Biochemist: What are the two sequences?

The target, an amino acid-binding protein from Eubacteriales: MIAQISIFAENRKGAMRKLTDVLGNAGIDIIALVTNDSAEFGIVRMIVSDPALAEKRLAQSGYMVHKDLVMAVDLEDRPGGLNRLLASIDESNTNIDYLYISYDRALSVPIAVIHSGDLEELEQCLKNQGYHVRSTGNFI

The starting nanobody: QVQLQESGGGLVQPGGSLRLSCAASGTNIGLIFMGWYRQAPGKERELVASISDNGRTIYAESVEGRFTISRDNVKNTLYLQMNSLKPEDTAMYYCRDIFRSSWGQGTQVTVSS

Predicted starting complex, target first:
């Protein structure tokens, strides 16, 4: 399991640039990012090089920020890989809160990033089915 | 598994007040970021108000000064006090564990003469 940062952000001009400036000024690299926007506010989720420092610096800048654990799973790099992963998860007795796709450039491997209330159970289920689940420090 | 149950909606005249409640289980609302969202017919769900783990609050422009988000950590319950209600506030109201994207079932608020 790996750390993710989630930020509650205003949906207005320049908001993403200001947020990323905070991280850039702290020397923090953004490895993966996804955003879900609404009319006035959205949620930005990211994988970063220093999650603890990122959380601290974003909070000091007045952001509503949360650090949480997510699962990173290697995907088959061929058509239908995500659907087969989702079918494997459906066989478990767990729910996914959300999922997004990232990429490990060093290994040329697509990555599914998954949040669930039952990450430990989901991790074991996927490992038993032969999936490679990333541990701390081996996701770029 | 997080479970959220909204209550307190109803029909009210313009200028009236309602207090919504959201009972939570499977999580501790004092340690997470909670929010109230609403969805009017034919519109997308929008944020109304949010409260952080340390009690900081944010409000949508359309409700600022009229609505108050709060919580009772002993009862594990989130509240929305809605004052000076307008017909534009008519919507289904949902509570949410913001960062885990967990939603309640919703409670209807209707503001009509």
């Amino acid at each position: 399991m790996i750390a993710q940062i989630s930020i509650f952000a205003e949906n207005r001009k320049g908001a993403m640039r200001k947020l990323t400036d905070v991280l850039g000024n702290a020397g923090i690299d953004i490895i993966a990012l996804v955003t879900n926007d609404s009319a006035e506010f959205g949620i930005v989720r990211m994988i970063v090089s220093d999650p603890a420092l990122a959380e601290k610096r974003l909070a000091q800048s007045g952001y509503m920020v949360h650090k949480d654990l997510v699962m990173a799973v290697d995907l088959e790099d061929r058509p239908g890989g995500l659907n087969r992963l989702l079918a494997s998860i459906d066989e478990s007795n767990t729910n996914i809160d959300y999922l997004y796709i990232s990429y490990d450039r060093a290994l040329s491997v697509p990555i599914a990033v998954i949040h669930s209330g039952d990450l430990e159970e989901l991790e074991q289920c996927l490992k038993n089915q032969g999936y490679h689940v990333r541990s701390t420090g081996n996701f770029i | 598994q997080v479970q959220l149950q909204e209550s307190g909606g109803g029909l009210v005249q313009p200028g009236g007040s309602l207090r919504l409640s959201c009972a939570a289980s499977g999580t501790n609302i004092g340690l997470i970021f909670m929010g109230w969202y609403r969805q009017a017919p034919g519109k997308e769900r929008e944020l109304v108000a949010s409260i952080s783990d340390n009690g900081r609050t944010i409000y949508a422009e359309s409700v600022e000064g009229r609505f108050t988000i709060s919580r009772d950590n002993v009862k594990n319950t989130l509240y929305l006090q809605m004052n000076s209600l307008k017909p534009e506030d008519t919507a289904m109201y949902y509570c949410r564990d913001i960062f885990r994207s967990s939603w309640g079932q919703g409670t209807q608020v209707t503001v009509s003469s």

And where is the site?

Structural biologist: It lies on target strands bearing Phe8, Phe41, Ile43 and Arg45, and the adjoining stretch from Gly62 to His66. The binder's Leu47 and Ile58 rest on the two phenylalanines, while its CDR3 inserts Phe99 beside Phe8 and Ile43. Numbering is sequential along each chain, not an antibody scheme. Every structure and outcome here is computed rather than measured.

Biochemist: Is the design with S50N and S101E predicted to be the better binder?

Structural biologist: Yes, predicted better, and it becomes the current lead. In CDR3, Ser101 hydrogen-bonds to target Arg45, whereas Glu101 forms a salt bridge with it and lies against Asp97. In CDR2, Asn50 meets target Met64, which serine only grazes. Charge pairing plausibly helps, but the replacements arrive together, so neither earns sole credit.

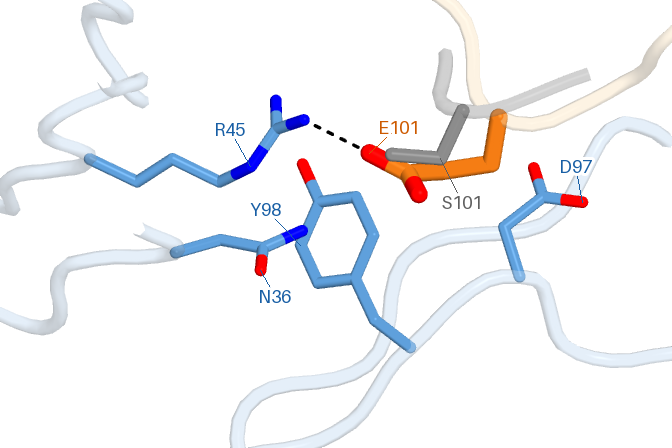
S101E is shown by target Asn36, Arg45, Asp97 and Tyr98, with the old side chain gray, the new one orange and target residues blue. The close-ups each come from a single predicted structure, whose polar contacts are dashed; some don't hold up in repeat predictions, and the text doesn't count them.

Biochemist: Would ordering I58K with E101G give me a better binder than I have now?

Structural biologist: No, a far worse one is predicted, with no reliable pose. Lysine would bring charge to where CDR2's Ile58 covers target Phe8, Phe41 and Met64, and glycine cannot pair with Arg45. Either could be responsible.

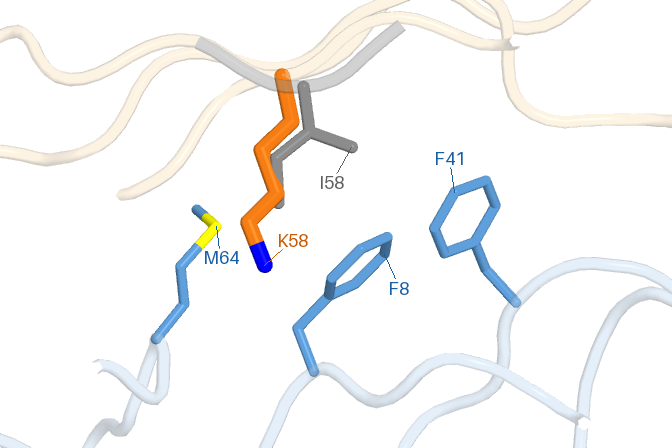
I58K is shown with target Phe8, Phe41 and Met64.

Biochemist: Does F99V compromise recognition of the target?

Structural biologist: Yes, predicted recognition suffers. Phe99 spans target Ser6, Ile7, Phe8, Ile43, Met64, Val65 and His66, while valine keeps only His66. Binder Phe33 and Arg56 pick up contacts, but these apparently cannot make up for the missing ring.

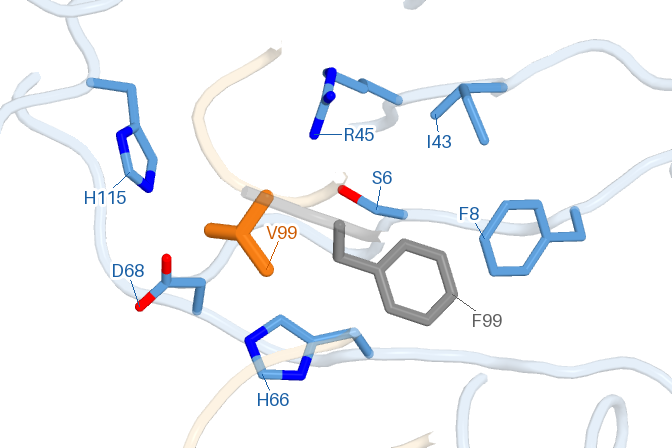
F99V is shown with target Ser6, Phe8, Ile43, Arg45 and His66.

Biochemist: Is binding lower or higher after R56P?

Structural biologist: Lower, in the prediction. Arg56, in CDR2, hydrogen-bonds to the backbone of target Gly62. Proline has no donor to offer and only brushes Met64. That loss, or a stiffened loop, may outweigh a new salt bridge from binder Arg100 to target Asp97.

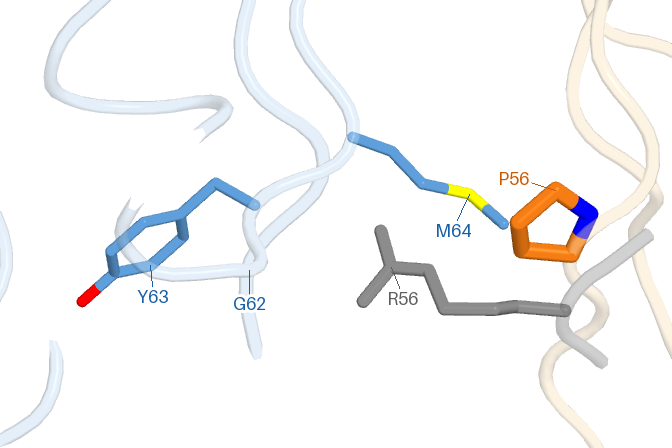
R56P is shown with target Gly62, Tyr63 and Met64.

Biochemist: Is the N50Y and E101Y design predicted to be the better binder?

Structural biologist: No, predicted far worse, without a trustworthy pose. One tyrosine may crowd target Met64, where Asn50 fits, and the other gives up the charge facing Arg45. Their effects cannot be separated.

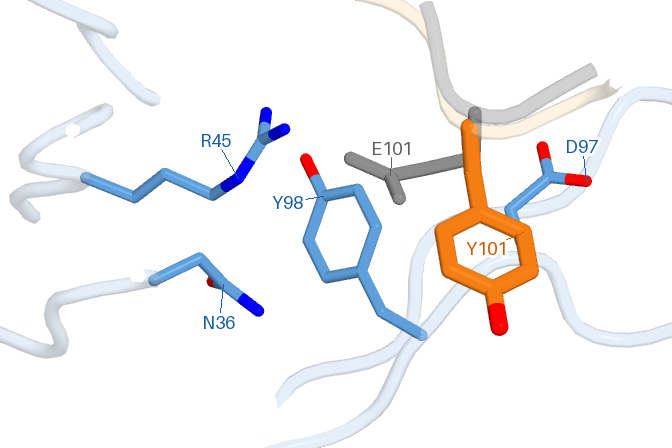
E101Y is shown with target Asn36, Arg45, Asp97 and Tyr98.

Biochemist: Would ordering F33Y with E101Q get me a better binder?

Structural biologist: No, the expected binder is far worse, and its placement is uncertain. CDR1's Phe33 rests on target Met64, where an added hydroxyl may be unwelcome. Glutamine keeps glutamate's shape but lacks the charge for Arg45. Still, the start docks with a neutral serine there, so the lost salt bridge may not be the whole story.

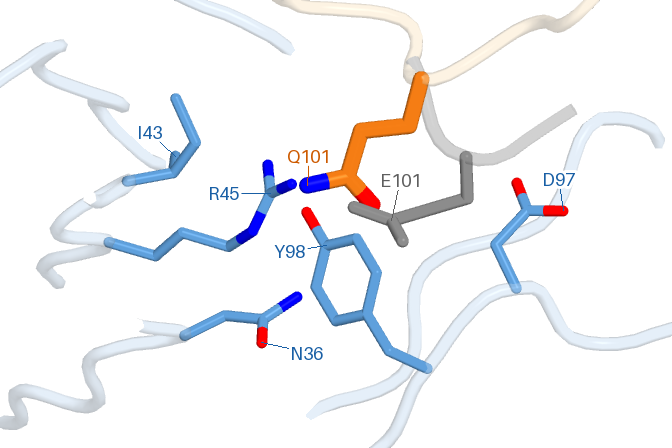
E101Q, laid onto the earlier design's pose, is shown with target Asn36, Ile43, Arg45, Asp97 and Tyr98.

Biochemist: Does F99W compromise recognition?

Structural biologist: No, predicted recognition improves, making this the current lead. Tryptophan keeps all of phenylalanine's neighbours and gains a backbone hydrogen bond to target Arg45. Binder Phe33 now reaches target Phe8 and binder Arg56 reaches Met64, though Asn50 leaves Met64. The larger ring probably fills this mostly nonpolar hollow more completely.

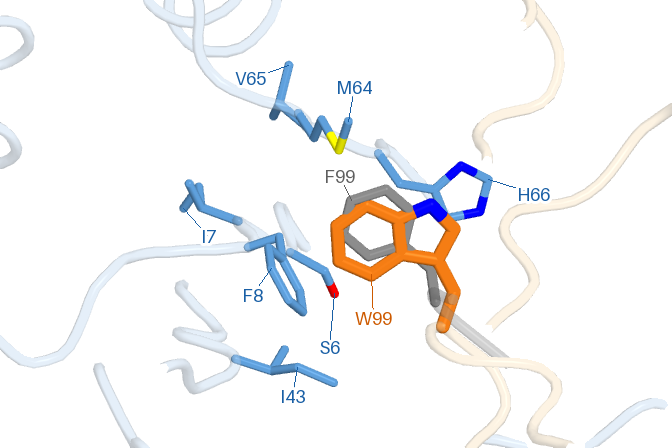
F99W is shown with target Ser6, Ile7, Phe8, Ile43, Met64, Val65 and His66.

Biochemist: Is binding lower or higher after R96Y?

Structural biologist: Far lower by prediction, and no dependable pose emerges. Arg96, at the base of CDR3, hardly reaches target Ile43, so the contacts don't explain this. It might support the loop's shape.

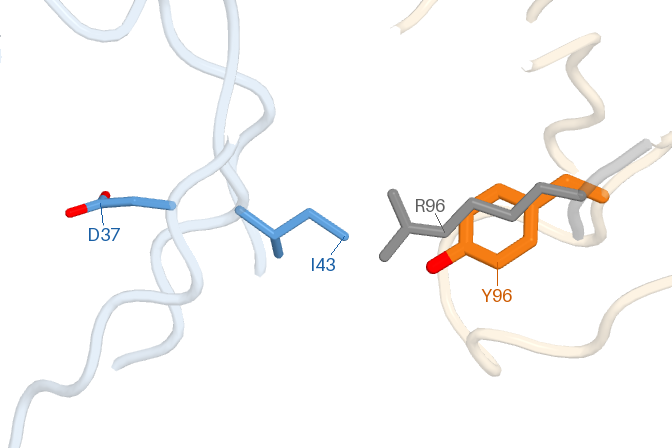
R96Y is shown with target Asp37 and Ile43.

Biochemist: Is the W99T design predicted to be the better binder?

Structural biologist: No, predicted far worse. Threonine touches and hydrogen-bonds to target His66, but abandons tryptophan's other partners, and binder Leu47 loses target Phe8. Like valine, it seems too small for the space.

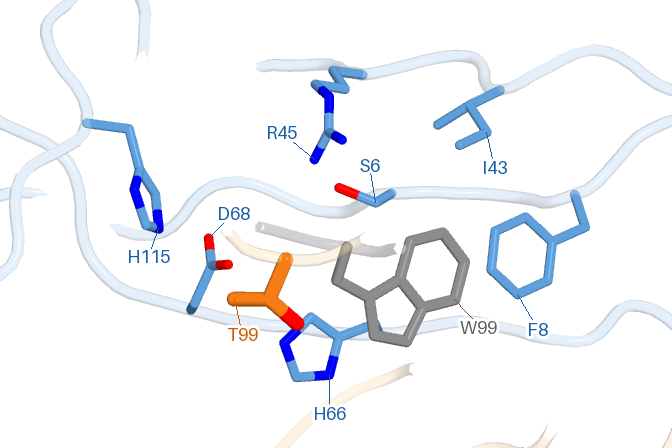
W99T is shown with target Ser6, Phe8, Ile43, Arg45 and His66.

Biochemist: Would ordering F33L give me a better binder than the current lead?

Structural biologist: Yes, a better one is predicted, and it takes over as the current lead. Leucine touches target Phe8 and Met64 just as phenylalanine does. Binder Asn50 regains Met64, and target Ile43 trades Trp99 for Glu101 as a neighbour. Perhaps a smaller hydrophobic side chain lets those around it settle.

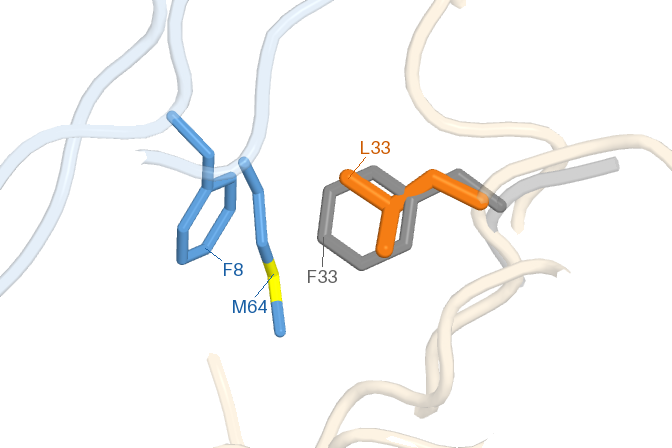
F33L is shown with target Phe8 and Met64.

Biochemist: Do I98T and W99L together compromise recognition?

Structural biologist: Yes, severely in the prediction, leaving no credible pose. Binder Ile98 lies on target Phe8 and Ile43, which should suit threonine less, and leucine lacks tryptophan's broad face. Both may contribute.

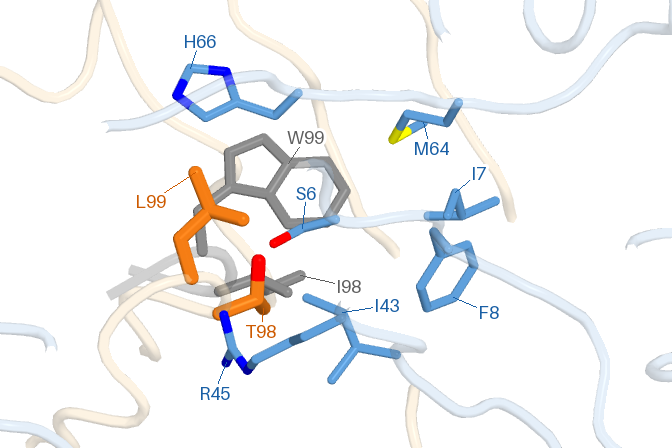
W99L and I98T are shown with target Ser6, Ile7, Phe8, Ile43, Arg45, Met64 and His66.

Biochemist: Is binding lower or higher after W99Y?

Structural biologist: Predicted binding is far lower. Tyrosine retains target Ser6, His66 and the bond to Arg45, and hydrogen-bonds to the backbone of Met64 and Val65. Yet it stops packing against those two, Ile7 and Phe8. Polar bonds appear a poor exchange for nonpolar coverage here.

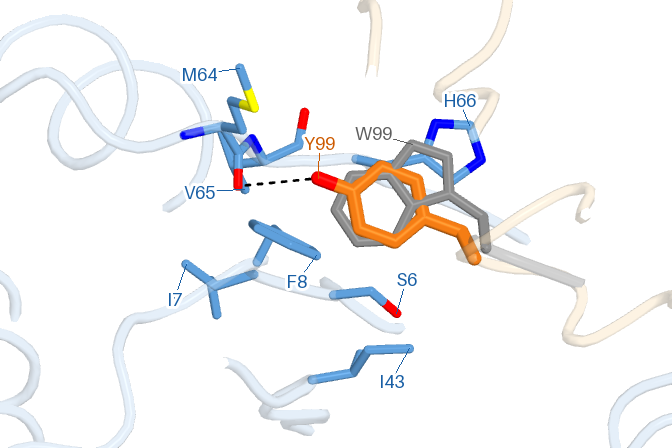
W99Y is shown with target Ser6, Ile7, Phe8, Ile43, Met64, Val65 and His66.

Biochemist: Is the N50I and I58S design predicted to be the better binder?

Structural biologist: No, predicted far worse, with no convincing placement. Serine probably leaves target Phe8, Phe41 and Met64 less covered than Ile58 does, while branched isoleucine may fit beside Met64 less well than Asn50. The blame can't be divided.

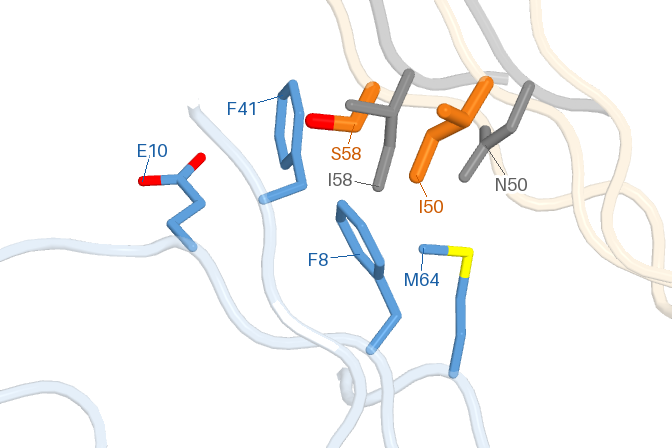
I58S and N50I are shown with target Phe8, Glu10, Phe41 and Met64.

Biochemist: Would ordering W99H give me a better binder?

Structural biologist: No, a far worse one is expected, and the pose is unresolved. Histidine is aromatic, but smaller and more polar than tryptophan, so it likely cannot cover target Ile7, Phe8 and Val65 as well.

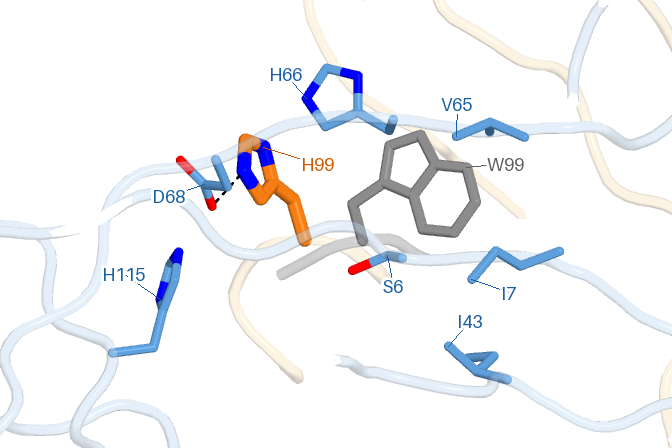
W99H is shown with target Ser6, Ile7, Ile43, Val65 and His66.

Biochemist: Do R56G and I58M compromise recognition?

Structural biologist: Yes, predicted recognition is badly compromised. Methionine keeps isoleucine's partners, target Phe8, Phe41 and Met64, but glycine loses arginine's bond to Gly62 and most of its contact with Met64. Binder Glu46 also replaces Glu61 near the like-charged target Glu40. Given R56P, losing arginine is a reasonable suspect, though methionine isn't cleared.

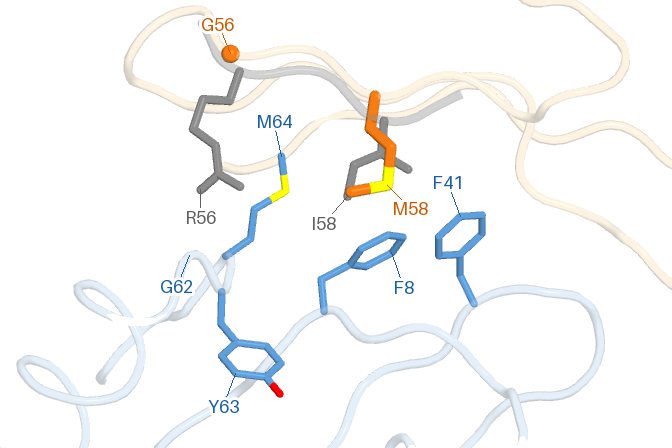
I58M and R56G are shown with target Phe8, Phe41, Gly62, Tyr63 and Met64.

Biochemist: Which design comes out best overall?

Structural biologist: The one carrying F33L, S50N, F99W and S101E, predicted to bind far better than the start, with a confidently modelled interface.

Its sequence is: QVQLQESGGGLVQPGGSLRLSCAASGTNIGLILMGWYRQAPGKERELVANISDNGRTIYAESVEGRFTISRDNVKNTLYLQMNSLKPEDTAMYYCRDIWRESWGQGTQVTVSS

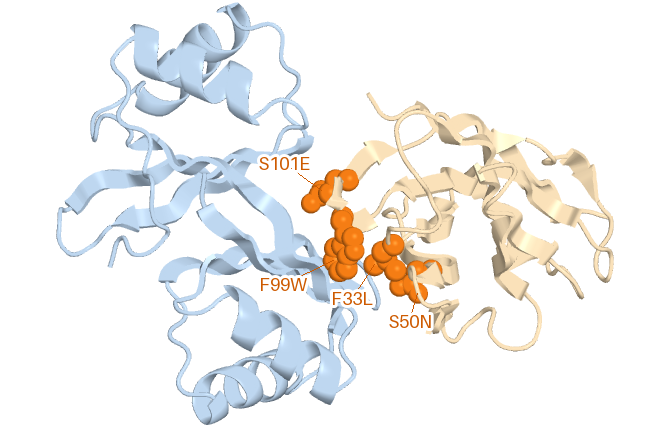
The whole final complex is shown with the target pale blue, the binder pale orange and side chains that differ from the start as orange spheres.

Biochemist: So what does this target want from a binder?

Structural biologist: The predictions favor nonpolar coverage of target Phe8, Phe41, Ile43 and Met64, shared among binder Leu33, Leu47, Ile58 and Ile98. Position 99 wants a large, mostly nonpolar aromatic, with tryptophan ahead of phenylalanine. Around that core, they favor binder Arg56 bonding to the target's Gly62 backbone, Asn50 against Met64 and Glu101 paired with Arg45, although those last two are never changed alone. Binder Arg100 also pairs with target Asp97.

They argue against small or more polar residues at 99, proline at 56 and tyrosine in place of Arg96. Less certainly, since the evidence comes from paired replacements, they discourage polar residues at 33, 58 and 98, bulk at 50 and removing the charge at 101.